Scientist: The target is a TIGR02647 family protein from Accumulibacter sp., possibly just one domain of it.

Target: MPFTPDLVDELNTLVHFDLASTQQGIKIHKTAAPAIIAATQRLHSKGLLTQIDGGYLTSLGRDAAEHVQAALTILTSLPASSKD

Starting minibinder: MSLEEKIKKLIEFLKKNPDLEGDVDGGDEKNGKYHLHVARLIEPGIYNRKPFASSEKKDKSPEEIIEIFKKNGVKAYIDGNSVIVDKDEIDKLR

In silico complex, binder last:
């Protein structure tokens, strides 16, 4: 319920940004998958991206992307039972 | 430095970096600047972009920017608010 398909597409879009660089952005061309184009538009309307076809992370977008990438790293590197 | 001079420098940079593409972006904001980028393809239709230079005036249309590229021997295309450099033309110049 909380992670709808649309939100998952938005999360996957956010992980394309290279957080090691504050100067790296993204451009989504018209040839990209329709779901990615739509997710990018929604992220822009939410104030997370600077342009409707990508651009740069806003301050809010960078905060979201950092949390998403941290969670993704934990989930993909730990099979079970790390409690601390 | 003029937008044309910055576009010439972008073209020279792309000649030296065959894995990169380039664009000139006016963006959604009317802040009086153009932003030139270098870009790398990461998935079909999805590019990572880095700043290359910016111009202080946003006084040209996308069509005028295409003409500047054409004067320098390079085709370019509009995608949204960006003018994208035709990499095939740069590859011919190497």
């Amino acid at each position: 319920m909380p992670f709808t398909p649309d939100l998952v597409d938005e999360l996957n879009t956010l992980v394309h940004f290279d957080l090691a660089s504050t100067q790296q952005g993204i451009k989504i061309h018209k040839t990209a998958a329709p779901a990615i184009i739509a997710a990018t538009q929604r992220l822009h309307s939410k104030g997370l991206l600077t342009q409707i076809d990508g651009g740069y992370l806003t301050s809010l977008g960078r905060d979201a992307a950092e949390h998403v990438q941290a969670a993704l790293t934990i989930l993909t590197s730990l099979p079970a039972s790390s409690k601390d | 430095m003029s937008l044309e001079e910055k576009i010439k420098k972008l073209i020279e940079f792309l000649k030296k970096n065959p894995d990169l593409e380039g664009d000139v972006d006016g963006g959604d904001e009317k802040n009086g600047k153009y932003h030139l980028h270098v870009a790398r393809l990461i998935e079909p239709g999805i590019y990572n972009r880095k700043p290359f230079a910016s111009s202080e005036k946003k006084d040209k249309s996308p069509e005028e920017i295409i003409e500047i590229f054409k004067k320098n021997g390079v085709k370019a295309y509009i995608d949204g608010n960006s003018v994208i450099v035709d990499k095939d033309e740069i590859d011919k110049l190497r």

Where do they meet?

Colleague: The binder's third strand pairs with target residues G25 to H29. Around them lie the target's helical H16 and I36 and loop residues Q23, Q24, K30 and Q51 to D53. Nothing here is measured: structures and binding effects are all computed.

Scientist: What does changing the binder's D to K at position 28 and K to M at position 50 do?

Colleague: The variant ranks worse, with no reliable pose. Loop residue D28 only grazed target Q51, while K50, in the pairing strand, lay against target Q24. Either mutation could be responsible.

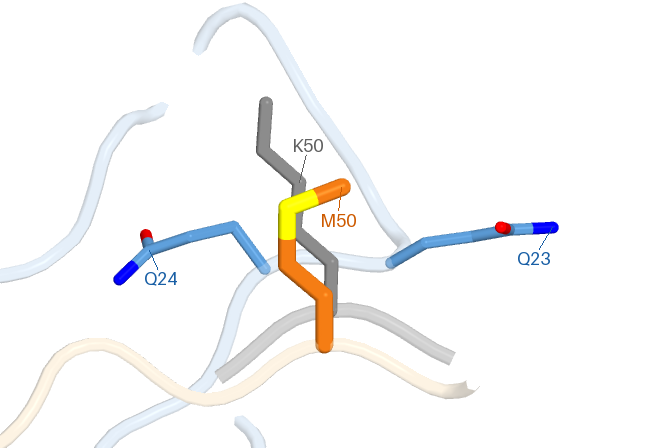
K to M at position 50 near target Q23 and Q24, with the old side chain gray, the new orange and the target blue. These views use one predicted model apiece and draw its polar contacts as dashes; the discussion ignores those that don't recur across predictions.

Scientist: And R to Y at position 49, in that strand?

Colleague: That is expected to hurt. Tyrosine keeps the backbone bond to target G25 and covers G25 to K27, but loses arginine's hydrogen bond to target Q51. Binder D79 and I84 lose contacts too. A long, flexible donor may fit better here.

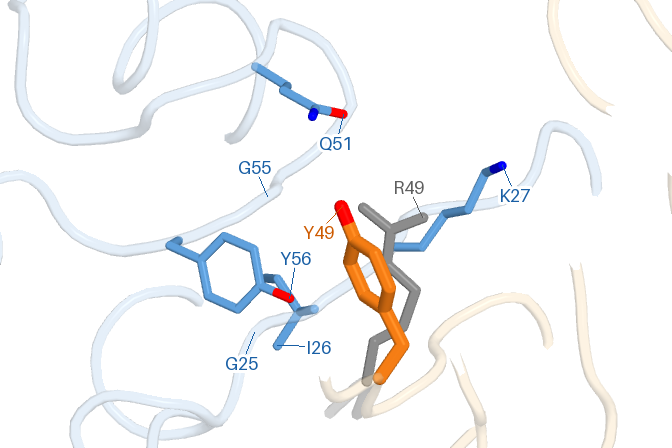
R to Y at position 49, with target G25 to K27 and Q51.

Scientist: What about I to V at position 84, in the fifth strand?

Colleague: It ranks far worse. Isoleucine rested on target H29, and with the shorter valine no dependable pose emerges. That packing may matter in these surroundings.

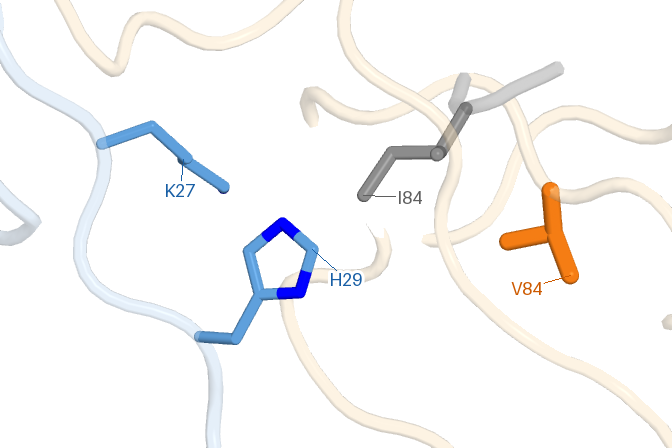
I to V at position 84, overlaid on the earlier pose beside target K27 and H29.

Scientist: Take Y to F at position 47, P to N at position 51, D to Q at position 79 and G to D at position 80.

Colleague: Together they rank worse. F47 keeps tyrosine's contacts, but N51 lets go of target Q23. In the fourth strand, Q79 gives up aspartate's salt bridge to target K27, while D80 puts negative charge near target D53. Both charge changes look unfavorable, though neither is isolated.

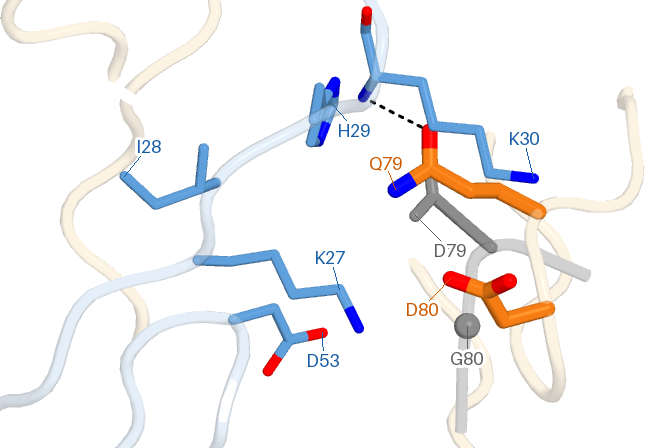
D to Q at position 79 and G to D at position 80, with target K27, K30 and D53.

Scientist: How about I to L at position 42 and P to F at position 51?

Colleague: The ranking is essentially unchanged, so neither is kept. Leucine, in the second strand, still meets target H16. Unlike proline, F51 has a backbone NH, and it gains a backbone bond to target Q23, but binder E43 stops packing against target H16.

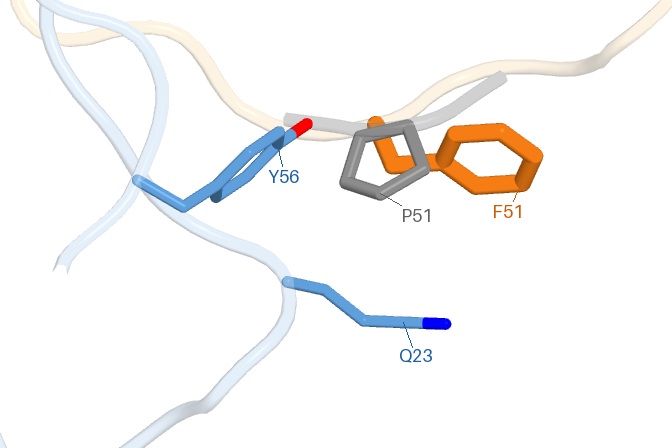
P to F at position 51, with target Q23 and Y56.

Scientist: Y to I at position 47, with S to E at position 82?

Colleague: This pair ranks far worse and has no convincing pose. Y47 paired with target K27 and leaned on H29; S82, in the fifth strand, hydrogen-bonded to target K27. Losing the ring or crowding the lysine could explain it.

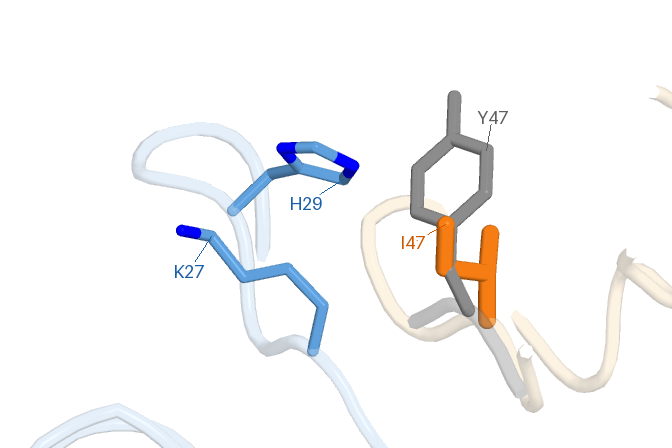
Y to I at position 47, with target K27 and H29.

Scientist: Consider D to R at position 28, N to R at position 48, R to S at position 49 and I to V at position 84.

Colleague: They are expected to hurt, and the pose is uncertain. Serine is too short to replace R49's reach to target Q51, and the side chains that touched target H16 and H29 change too, so the cause is unclear.

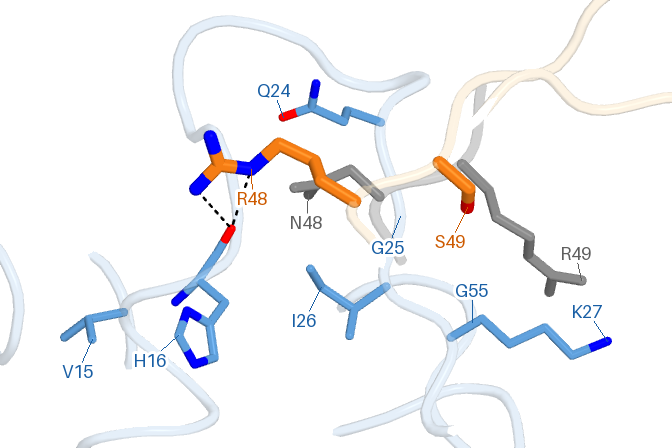
N to R at position 48 and R to S at position 49, with target H16 and Q24 to K27.

Scientist: And N to V at position 48 alone?

Colleague: It ranks better, giving a new best design so far. Asparagine's hydrogen bond to the backbone of target H16 goes, and valine packs against target Q24 in place of binder K50. Valine favors strands, so it may also steady the pairing.

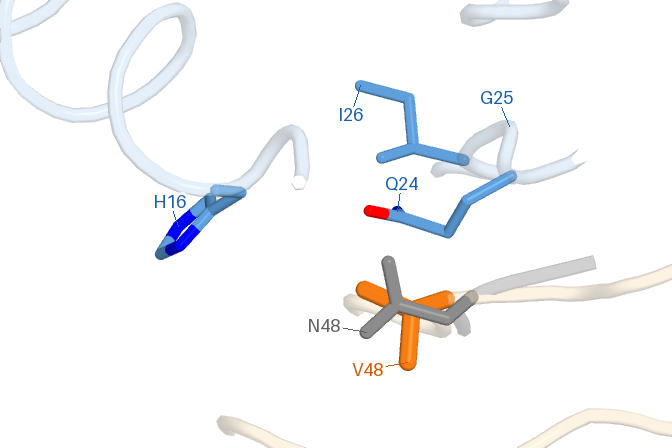
N to V at position 48, with target H16 and Q24 to I26.

Scientist: Now G to I at position 45, K to I at position 50, P to G at position 51 and I to R at position 84?

Colleague: That variant ranks far worse than the V48 design, without a trustworthy pose. Loop residue G45 made a backbone bond to target H29, where a side chain might not fit. The residues that packed on target Q23 and H29 are also replaced.

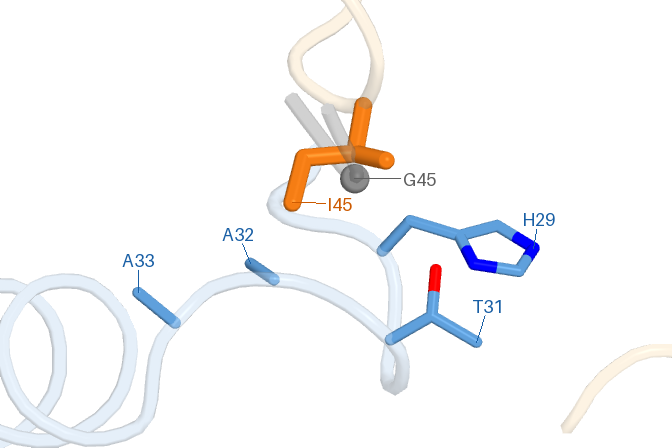
G to I at position 45, with target H29 and T31 to A33.

Scientist: What of I to L at position 42, G to P at position 45, V to E at position 48 and R to V at position 49?

Colleague: These are expected to hurt badly. No pose is reliable, so I can only infer that rigid proline disturbs the pairing with target H29, or that the new residues at 48 and 49 cover target Q24 to K27 poorly.

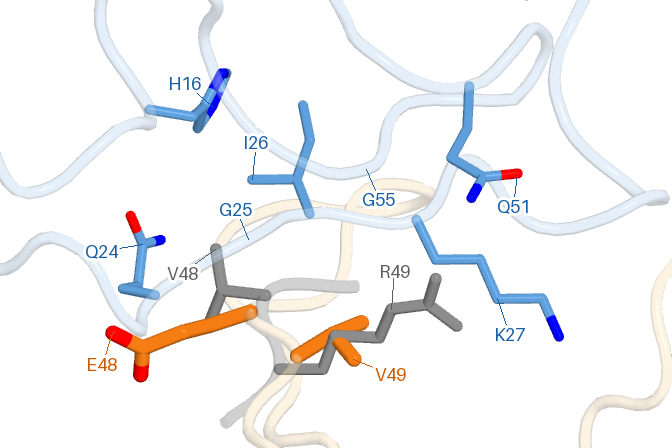
V to E at position 48 and R to V at position 49, with target Q24 to K27.

Scientist: Then D to E at position 25, G to R at position 45, R to I at position 49 and D to T at position 79?

Colleague: The set ranks far worse, and its placement is unresolved. D25, in the first strand, hydrogen-bonded to target Q51, and neutral threonine cannot replace D79's salt bridge to target K27. The pairing residues G45 and R49 change as well.

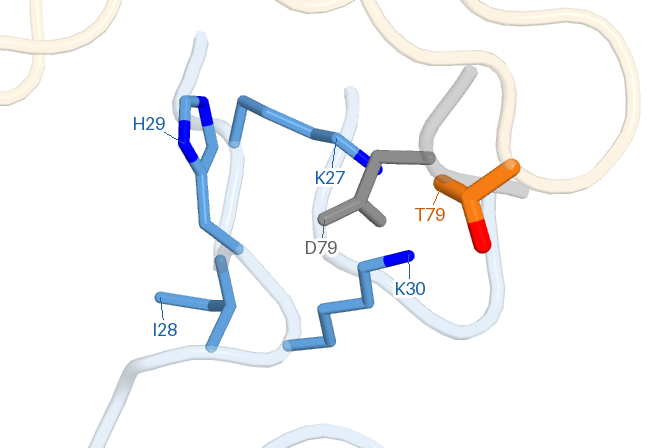
D to T at position 79, overlaid on the earlier pose beside target K27 to K30.

Scientist: How do Y to F at position 47, Y to R at position 77, N to M at position 81 and I to V at position 84 fare?

Colleague: They rank better and are all carried forward. R77, in the fourth strand, hydrogen-bonds to target H29, which tyrosine only brushed. Loop residue M81 lies across target Q51 to D53 and bonds through its backbone to D53, where asparagine had no lasting contact. F47 preserves the pairing. V84 hardly reaches the target, so the new contacts may offset a mutation that ranked poorly alone.

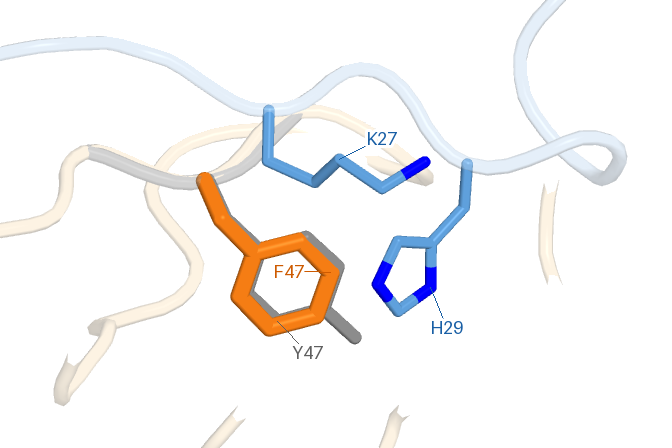
Y to F at position 47, with target K27 and H29.

Scientist: From there, D to E at position 28 and R to S at position 77?

Colleague: This ranks far worse. Neither acid at 28 holds the target, while serine loses arginine's bond to target H29. That points toward R77, although binder E21, D25 and M81 also lose contacts.

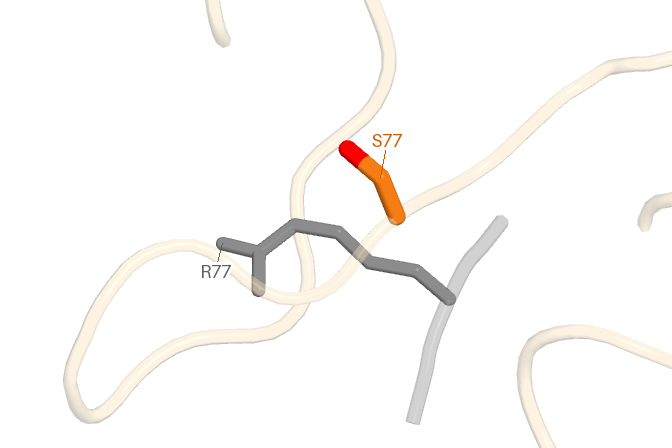
R to S at position 77, with the old binder overlaid on the new pose and no target residue close enough to draw.

Scientist: Suppose D to E at position 25, F to Y at position 47, P to A at position 51 and M to N at position 81.

Colleague: A large loss is predicted. E25 drops the bond to target Q51, Y47 slips off target H29, A51 only skims target Q23, and N81 leaves target Q51 to D53 uncovered. The blame may be shared.

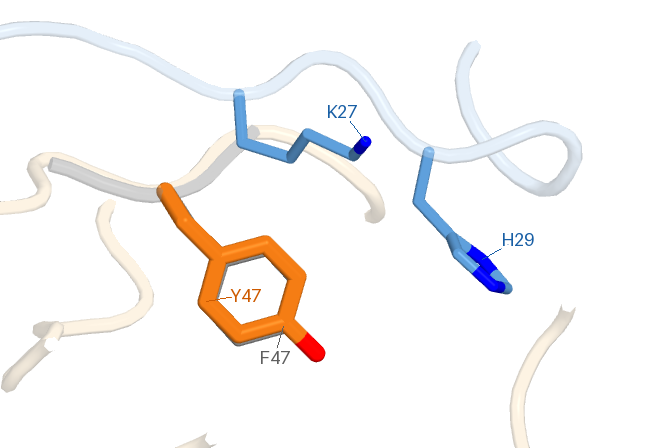
F to Y at position 47, with target K27 and H29.

Scientist: V to Y at position 84?

Colleague: That ranks far worse. The ring adds no real packing, and binder D79 loses its salt bridge to target K27 and its bond to the backbone of target K30. The bulk probably disturbs those neighbors.

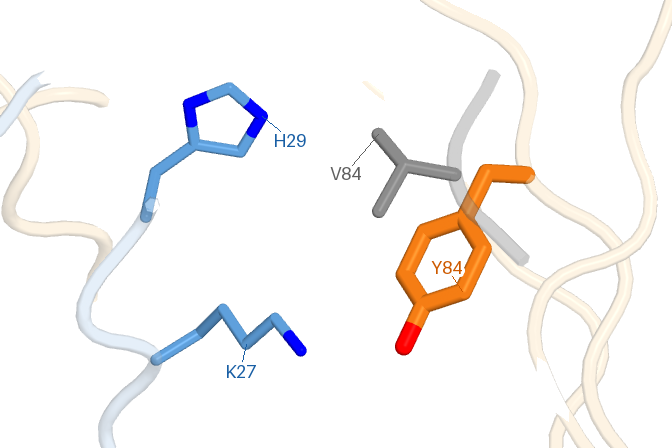
V to Y at position 84, with target K27 and H29.

Scientist: What about D to E at position 28, I to T at position 46, P to K at position 51 and D to P at position 79?

Colleague: They are expected to hurt greatly, with no credible pose. I46, in the pairing strand, sat against target I28 and I36, a greasy patch likely to suit threonine less. Proline at 79 also removes the charge and backbone NH available to target K27.

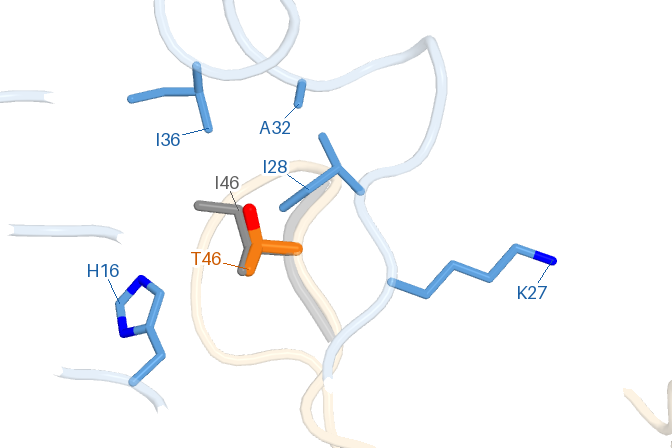
I to T at position 46, with target H16, I28 and I36.

Scientist: And D to N at position 25 with H to Y at position 37?

Colleague: The pair ranks better and is kept. N25 retains the bond to target Q51, and Y37, in the second strand, grazes target Y56 just as histidine did. Binder V84 now packs against target H29, while binder E21 loses its bond there. These contacts don't clearly explain the gain.

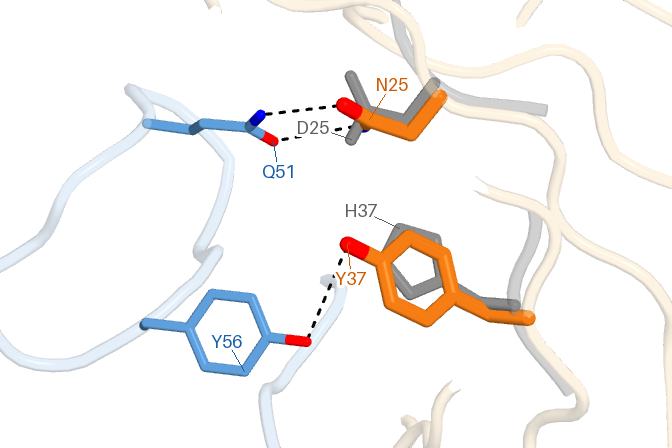
D to N at position 25 and H to Y at position 37, with target Q51 and Y56.

Scientist: Which design is best overall?

Colleague: That last variant, which ranks far better than the start and has a confidently predicted interface.

Final design: MSLEEKIKKLIEFLKKNPDLEGDVNGGDEKNGKYHLYVARLIEPGIFVRKPFASSEKKDKSPEEIIEIFKKNGVKARIDGMSVVVDKDEIDKLR

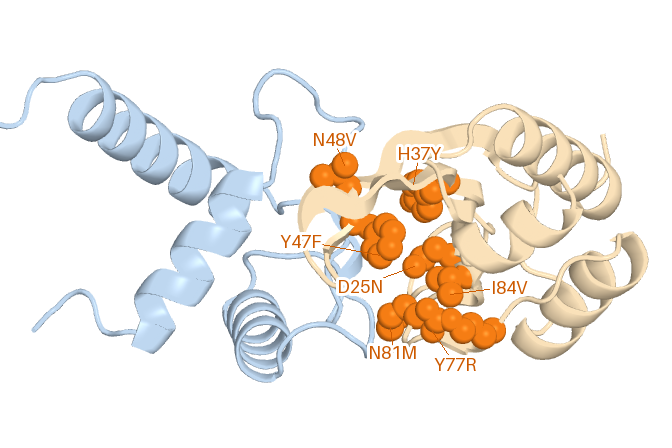
The final complex, with the target pale blue, the binder pale orange and side chains that differ from the start as orange spheres.

Scientist: So what does this target want from a binder?

Colleague: The predictions favor backbone pairing with target G25, K27 and H29, through binder R49, an aromatic residue at 47 and glycine at 45. They favor hydrophobic side chains at binder 42, 46 and 48, against target H16, I28, I36 and Q24, and methionine at 81 across target Q51 to D53. Polar support comes from binder D79 to target K27, R77 to target H29, and N25 and R49 to target Q51.

They disfavor tyrosine at binder 49 or 84, and valine at 84 without other support. Less certainly, since these mutations came in groups, avoid replacing binder G45, D79 or R77, making binder 46 polar, or adding negative charge beside target D53.